# Point mutations in a minibinder against a DUF4194 domain-containing protein

The target was a DUF4194 domain-containing protein.

Target sequence: MENENNKISLSSFLYSDNSEDLFASIDYLLKDGVHFQKEGKQINQYNFISQNEESLKMYYNAFFKVDLVKGGEDNASYYYLDFINNDRGNISDKHRYMLKSEYVIIGFLIYKIMFIDREFDLDSVKKLKEKIRLECEDYKQGIYTLIAKSKNTTPGNYNDEIIDKTIQSALEEFKKIGWITLDKDEFHTLPAFDRLLKVYEEYIINIEETLNELK

Starting minibinder: PFEEFKELIEAIKEEYDSSDSKEAKFEYFIVALFLALKFAEEYELDNETFNEYLDYAIEVLSER

Modelled complex:
């Protein structure tokens, strides 16, 4: 009112030059759990979100009760809707991203193989499946047992063929949400893959605090 | 730090066992796996040592 422009509002992104071409697809993809990175085919969509960041944050918060969040840093930044820290909001479950439990396990194994076992150059789906089947053998039955306990199913129903199919399905989902690139047998992690660790950071902190109080 | 890790896993096991929701049980399982990753980063564990941590967590949580 005092002659200053405070023009950013929840509708401001509608007046951006590319809104007619970009917003509808961005909106559906964000609600489907896609992470937009400053790379490849995503660059125009990323730039739209970045240029209208405050307006879009206000829009999603006001109408859908979810947060548009920027993760990562600098050139490895990405945008996504945060369903984990928010109430379910006004978006129905079929429009919210929900990562299947077994896919989280596959993500953990990819991280372990690449960054703990130091297989940094792993970029083949075939080799990933072989690594999980052969080099993680000591963990296979324990992991199957825990998955079965979590799903109330019999552990003996899991075998190498089912694991390979689960890996493939997980990679397709990770591609869909922008955590990896995947083209036939070639895959590469993207910066947003880091969110796998961040999702569980709060739970880790809570368990540590609980144990410290008991001591 | 392995003794500290074991104490945390036992605490997670108690929460895991007391939970009646399969979603909650799965969350505690995932937390245990990612706790091992946190220790690997913080103490710069080599892969053999990390596998010992992971083995312990999986064995404890797969009991009963």
């Amino acid at each position: 009112m005092e002659n200053e422009n405070n023009k950013i509002s929840l509708s401001s992104f509608l007046y951006s030059d590319n809104s007619e071409d970009l917003f509808a697809s961005i909106d559906y993809l964000l609600k489907d759990g896609v992470h937009f990175q400053k790379e490849g085919k995503q660059i125009n969509q990323y730039n739209f979100i970045s240029q209208n960041e405050e307006s879009l944050k206000m829009y999603y918060n006001a109408f859908f009760k979810v947060d548009l969040v920027k993760g990562g840093e600098d050139n490895a930044s990405y945008y996504y809707l945060d369903f984990i820290n928010n109430d379910r909001g006004n978006i129905s479950d079929k429009h919210r991203y929900m990562l299947k439990s077994e896919y989280v396990i596959i993500g953990f194994l990819i991280y372990k193989i690449m960054f703990i076992d130091r297989e940094f150059d792993l970029d083949s789906v075939k080799k990933l499946k072989e690594k999980i089947r052969l080099e993680c053998e000591d963990y296979k039955q324990g992991i199957y047992t825990l998955i079965a306990k979590s799903k109330n199913t019999t552990p003996g129903n899991y075998n190498d063929e089912i694991i390979d199919k689960t890996i493939q399905s997980a990679l397709e989902e990770f591609k869909k949400i922008g955590w990896i690139t995947l083209d036939k047998d070639e895959f590469h992690t993207l910066p947003a893959f880091d969110r796998l660790l961040k999702v569980y950071e709060e739970y880790i902190i809570n368990i540590e605090e609980t144990l410290n109080e008991l001591k | 730090p392995f003794e500290e890790f074991k104490e945390l896993i036992e605490a997670i096991k108690e929460e895991y066992d007391s939970s009646d929701s399969k979603e909650a049980k799965f969350e505690y399982f995932i937390v245990a796996l990612f706790l091992a990753l946190k220790f690997a980063e913080e103490y710069e564990l080599d892969n053999e040592t990390f596998n010992e941590y992971l083995d312990y967590a999986i064995e404890v949580l797969s009991e009963r």

All structures and outcomes here were computed, and no affinity was measured.

## Step 1: alanine 24 to glutamate

Ala24, in the binder's second helix, had no steady contact with the target. With glutamate there, the predicted affinity roughly equalled that of the incumbent, the best design so far, so the starting sequence stayed. Glu24 found no lasting partner either, which probably explains the indifference.

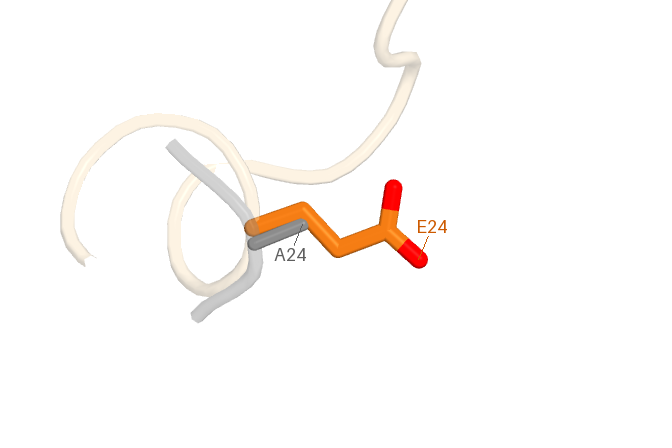
Alanine 24 to glutamate, with no target residue close enough to draw; close-ups show the old side chain in gray, the new in orange and target residues in blue. Throughout, dashed lines are the polar contacts of just the one model drawn; the discussion ignores those that don't recur across predictions.

## Step 2: leucine 54 to arginine

Leu54, in the binder's third helix, rested against the target's Phe108 and Tyr139. The computed consequence of arginine was a loss in binding, and leucine stayed. The mutant could not be placed reliably on the target. Plausibly, a long, charged side chain was hard to bury where leucine had met aromatic rings.

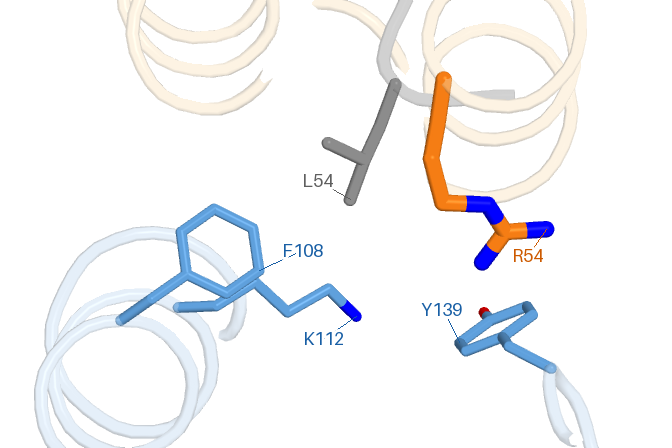
Leucine 54 to arginine, with the target's Phe108, Lys112 and Tyr139.

## Step 3: alanine 11 to phenylalanine

Ala11, in the binder's first helix, touched the target's Leu211. Swapping in phenylalanine gave a stronger predicted binder, which became the incumbent. The ring reached the target's Ile207 and Thr210 as well as Leu211, and the binder's Leu35 gained contact with the target's Ile204. The larger side chain likely covered greasy surface that a methyl group had left open.

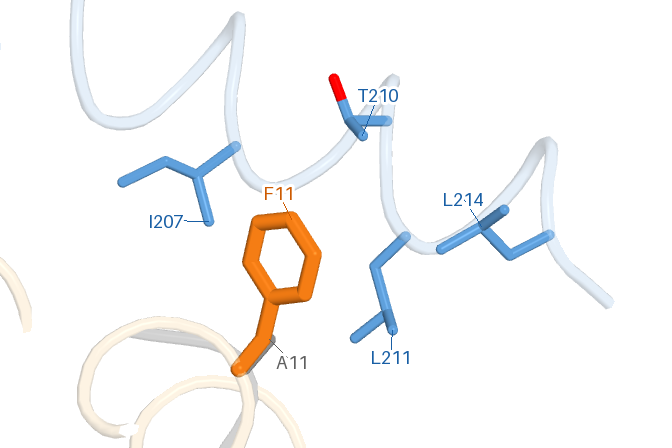
Alanine 11 to phenylalanine, with the target's Ile207, Thr210, Leu211 and Leu214.

## Step 4: glutamate 27 to lysine

Glu27, in the binder's second helix, only grazed the target's Tyr200. The change to lysine seemed to hurt modelled binding and was dropped. Lys27 lay against the target's Tyr203, so lost contact was no obvious explanation. Its positive charge may have been unwelcome near the target's Arg96.

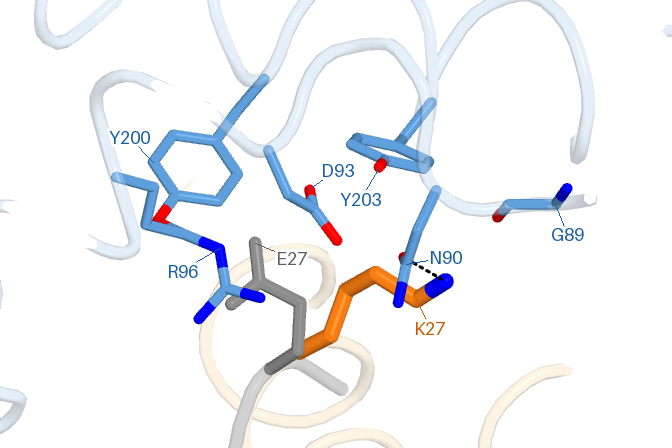
Glutamate 27 to lysine, with target residues including Asp93, Arg96, Tyr200 and Tyr203.

## Step 5: lysine 22 to asparagine

In the incumbent, Lys22 of the second helix leaned on the target's Asn152. Asparagine conferred about the same expected affinity and was not adopted. Asn22 merely brushed the target's Lys149, suggesting that the lysine's contact had been worth little.

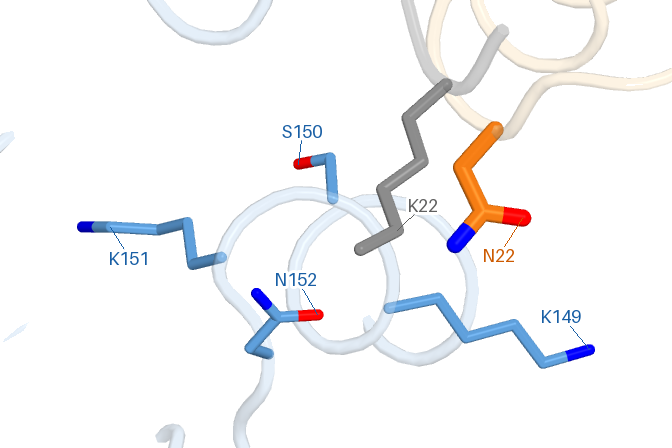
Lysine 22 to asparagine, with the target's Lys149, Ser150, Lys151 and Asn152.

## Step 6: lysine 38 to glutamate

Lys38, in the binder's second helix, lay along the target's Ile204 and formed a salt bridge with its Glu208. For glutamate, the prediction was a large loss in binding, so lysine remained. No trustworthy pose emerged. Reversing the charge presumably turned an attraction into repulsion between two carboxylates.

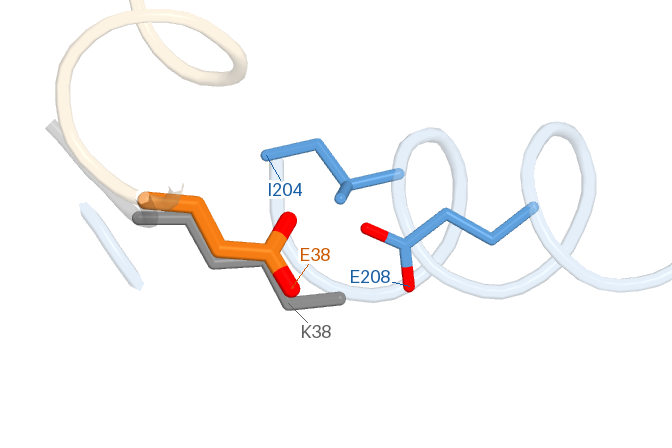
Lysine 38 to glutamate, with the target's Ile204 and Glu208.

## Step 7: phenylalanine 29 to tyrosine

Phe29, in the binder's second helix, sat against the target's Leu146. With tyrosine swapped in, the design was predicted to bind far more strongly, and it took over as incumbent.

Tyr29 kept Leu146 and added the target's Lys149, and the pose shifted. The binder's Phe26 gained Lys149 too, while its Leu33 gained the target's Ile105 and Ile143. Meanwhile the binder's Ile30 and Phe34 left the target's Val104, and its Leu8 left Glu208. A ring with a polar tip may suit this boundary between a leucine and a lysine, though the benefit could have come from the reseating as a whole.

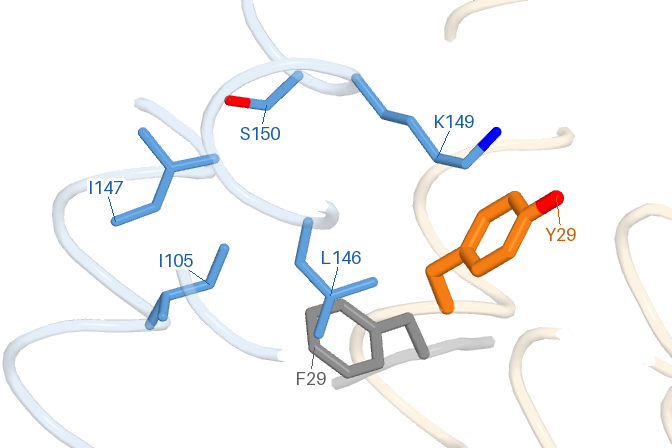
Phenylalanine 29 to tyrosine, with target residues including Ile105, Leu146 and Lys149.

## Step 8: glutamate 27 to glutamine

In the new pose, the binder's Glu27 was hydrogen-bonded to the target's Tyr200. Glutamine seemed to do little to computed binding, and the incumbent stood. Gln27 kept that bond and added one to the target's Ser101. Apparently the negative charge was dispensable, and the earlier trouble lay with lysine's positive charge or shape.

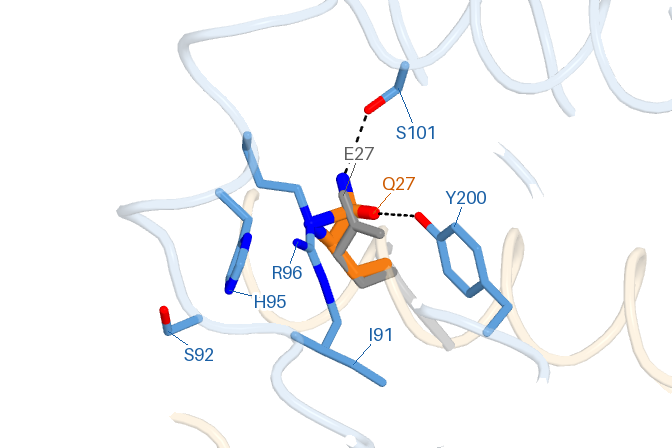
Glutamate 27 to glutamine, with target residues including Arg96, Ser101 and Tyr200.

## Step 9: phenylalanine 26 to isoleucine

Phe26, in the binder's second helix, spanned the target's Ser101, Leu146, Lys149 and Ser150. The predicted affinity with isoleucine about matched the incumbent's, and phenylalanine stayed. Ile26 retained only Ser150, while the binder's Ile30 traded the target's Ile105 for Ser101. The ring's broad footprint perhaps mattered less than it appeared to.

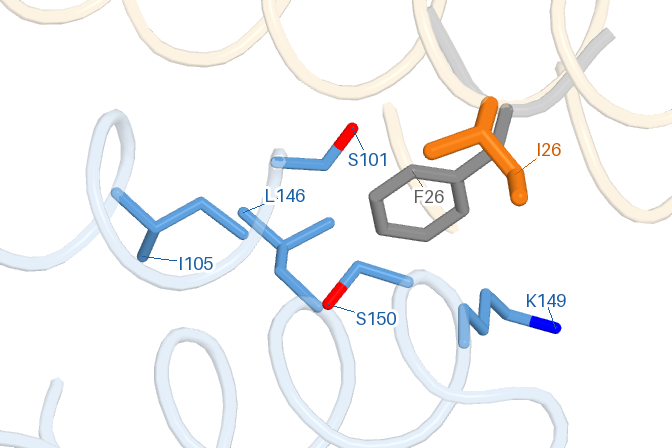
Phenylalanine 26 to isoleucine, with the target's Ser101, Ile105, Leu146, Lys149 and Ser150.

## Step 10: valine 31 to isoleucine

Val31, in the binder's second helix, nestled against the target's Tyr200 and Tyr203. Isoleucine made no real difference to modelled binding and was not kept. It met the same tyrosines, so the extra carbon was probably accommodated without adding anything useful.

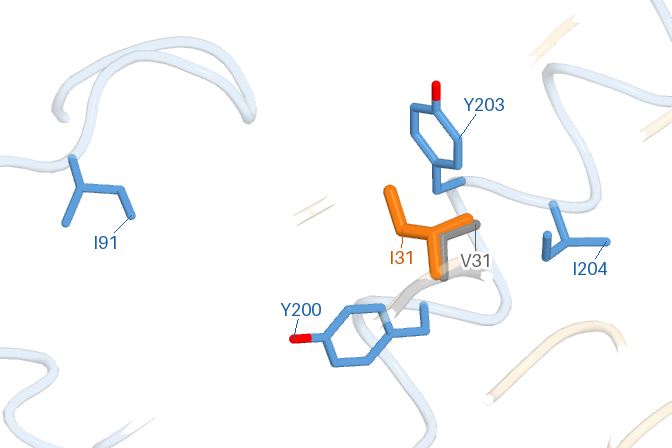
Valine 31 to isoleucine, with the target's Ile91, Tyr200, Tyr203 and Ile204.

## Step 11: asparagine 51 to lysine

Asn51, in the binder's third helix, touched the target's Asp138 and Tyr139 and hydrogen-bonded to the backbone of Asp138. Swapping in lysine left the design predicted to bind much like the incumbent, which stayed. Lys51 kept both neighbours but lost the bond, and the binder's Glu27 settled against the target's Tyr200. Either the bond was minor, or a positive charge near the aspartate compensated.

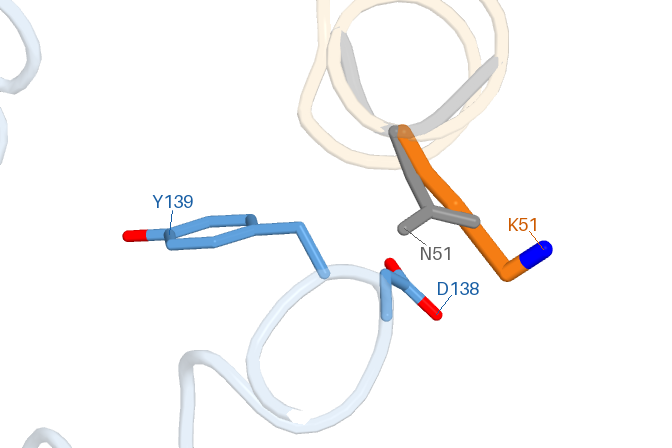
Asparagine 51 to lysine, with the target's Asp138 and Tyr139.

## Step 12: isoleucine 58 to glutamate

Ile58, in the binder's third helix, covered the target's Gly142 and Leu146. The change to glutamate seemed to hurt predicted binding badly and was rejected. Glu58 touched the target's Thr145 instead. The binder's Leu33, Asn47 and Leu54 also lost the target's Ile143, Asp138 and Gly142, respectively. A carboxylate is costly to strip of water, and it likely could not occupy this nonpolar patch, loosening the surrounding fit.

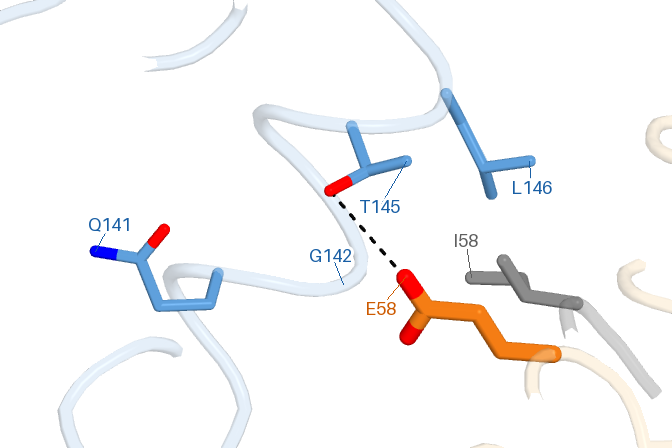
Isoleucine 58 to glutamate, with the target's Gln141, Gly142, Thr145 and Leu146.

## Step 13: alanine 40 to valine

Ala40, in the binder's second helix, hardly reached the target's Ile116. Valine's expected affinity was level with the incumbent's, so alanine remained. Val40 made equally faint contact, apparently still too distant to bury much surface.

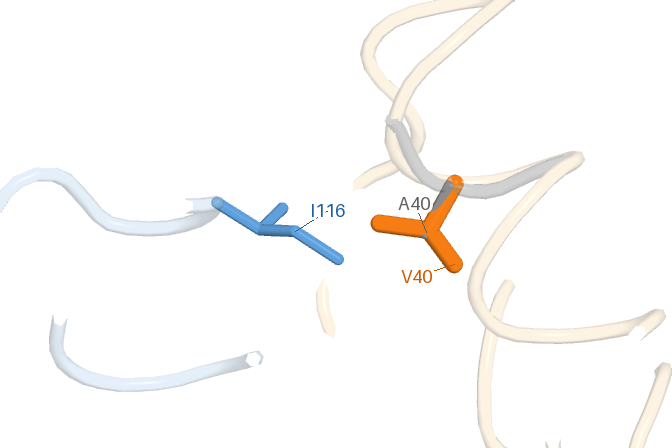
Alanine 40 to valine, with the target's Ile116.

## Step 14: serine 62 to threonine

Ser62, near the end of the binder's third helix, skimmed the target's Lys149. Threonine brought a loss in computed binding and was discarded. Its own contact was just as light, but the binder's Asn47 and Asn51 lost contact with the target's Asp138, and its Ile30 moved from Ile105 to Ser101. The local contacts did not explain this, although threonine's branched side chain is generally less comfortable in a helix.

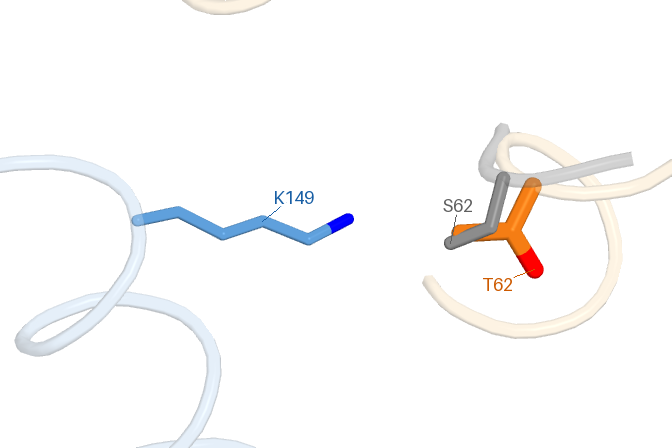
Serine 62 to threonine, with the target's Lys149.

## Step 15: glutamate 48 to lysine

Glu48, in the binder's third helix, lay at the fringe of the target's Asp138. With lysine swapped in, predicted binding was about unchanged, and the incumbent held. Lys48 scarcely met the aspartate either, so the opposite charges were probably too distant or too solvated to matter.

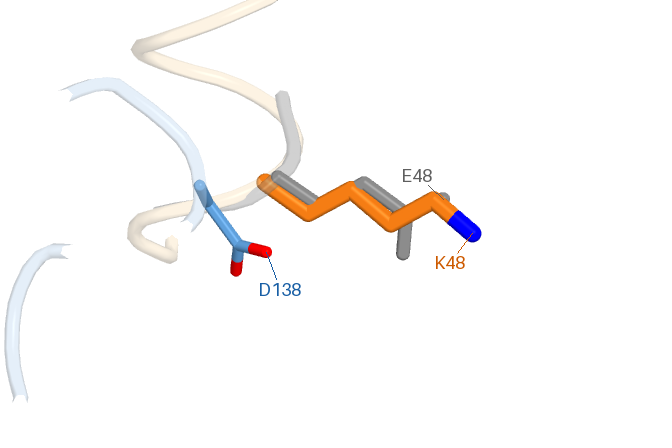
Glutamate 48 to lysine, with the target's Asp138.

## The resulting design

The best design carried alanine 11 to phenylalanine and phenylalanine 29 to tyrosine. It had a confidently modelled interface and was predicted to bind far better than the start.

Final sequence: PFEEFKELIEFIKEEYDSSDSKEAKFEYYIVALFLALKFAEEYELDNETFNEYLDYAIEVLSER

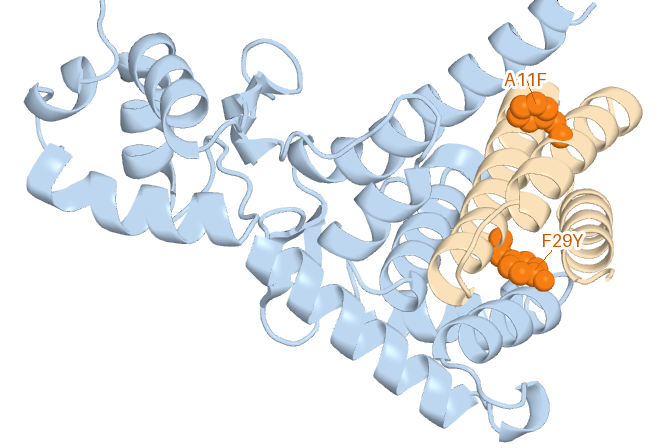
The whole final complex, with the target in pale blue, the binder in pale orange and side chains that differ from the start as orange spheres.

## What this target wants

The predictions favored a hydrophobic binder face laid across the target's helices. At its centre, the binder's Ile30, Leu33, Phe34 and Leu37 surrounded the target's Phe108, although none was mutated. Gains came from a large aromatic at binder position 11, against the target's Ile207, Thr210 and Leu211, and from tyrosine at 29, beside its Leu146 and Lys149.

The models also favored nonpolar side chains at binder positions 54 and 58, over the target's Gly142 and Leu146. They preferred lysine at 38, whose salt-bridge partner on the target was Glu208 early on and Glu201 in the final pose. At binder position 27, either glutamate or glutamine served to hydrogen-bond with the target's Tyr200.

On this evidence, the binder should avoid charge at 54 and 58, an acid at 38, lysine at 27 and threonine at 62. Its positions 22, 24, 26, 31, 40, 48 and 51 tolerated the substitutions tried, without predicted gain.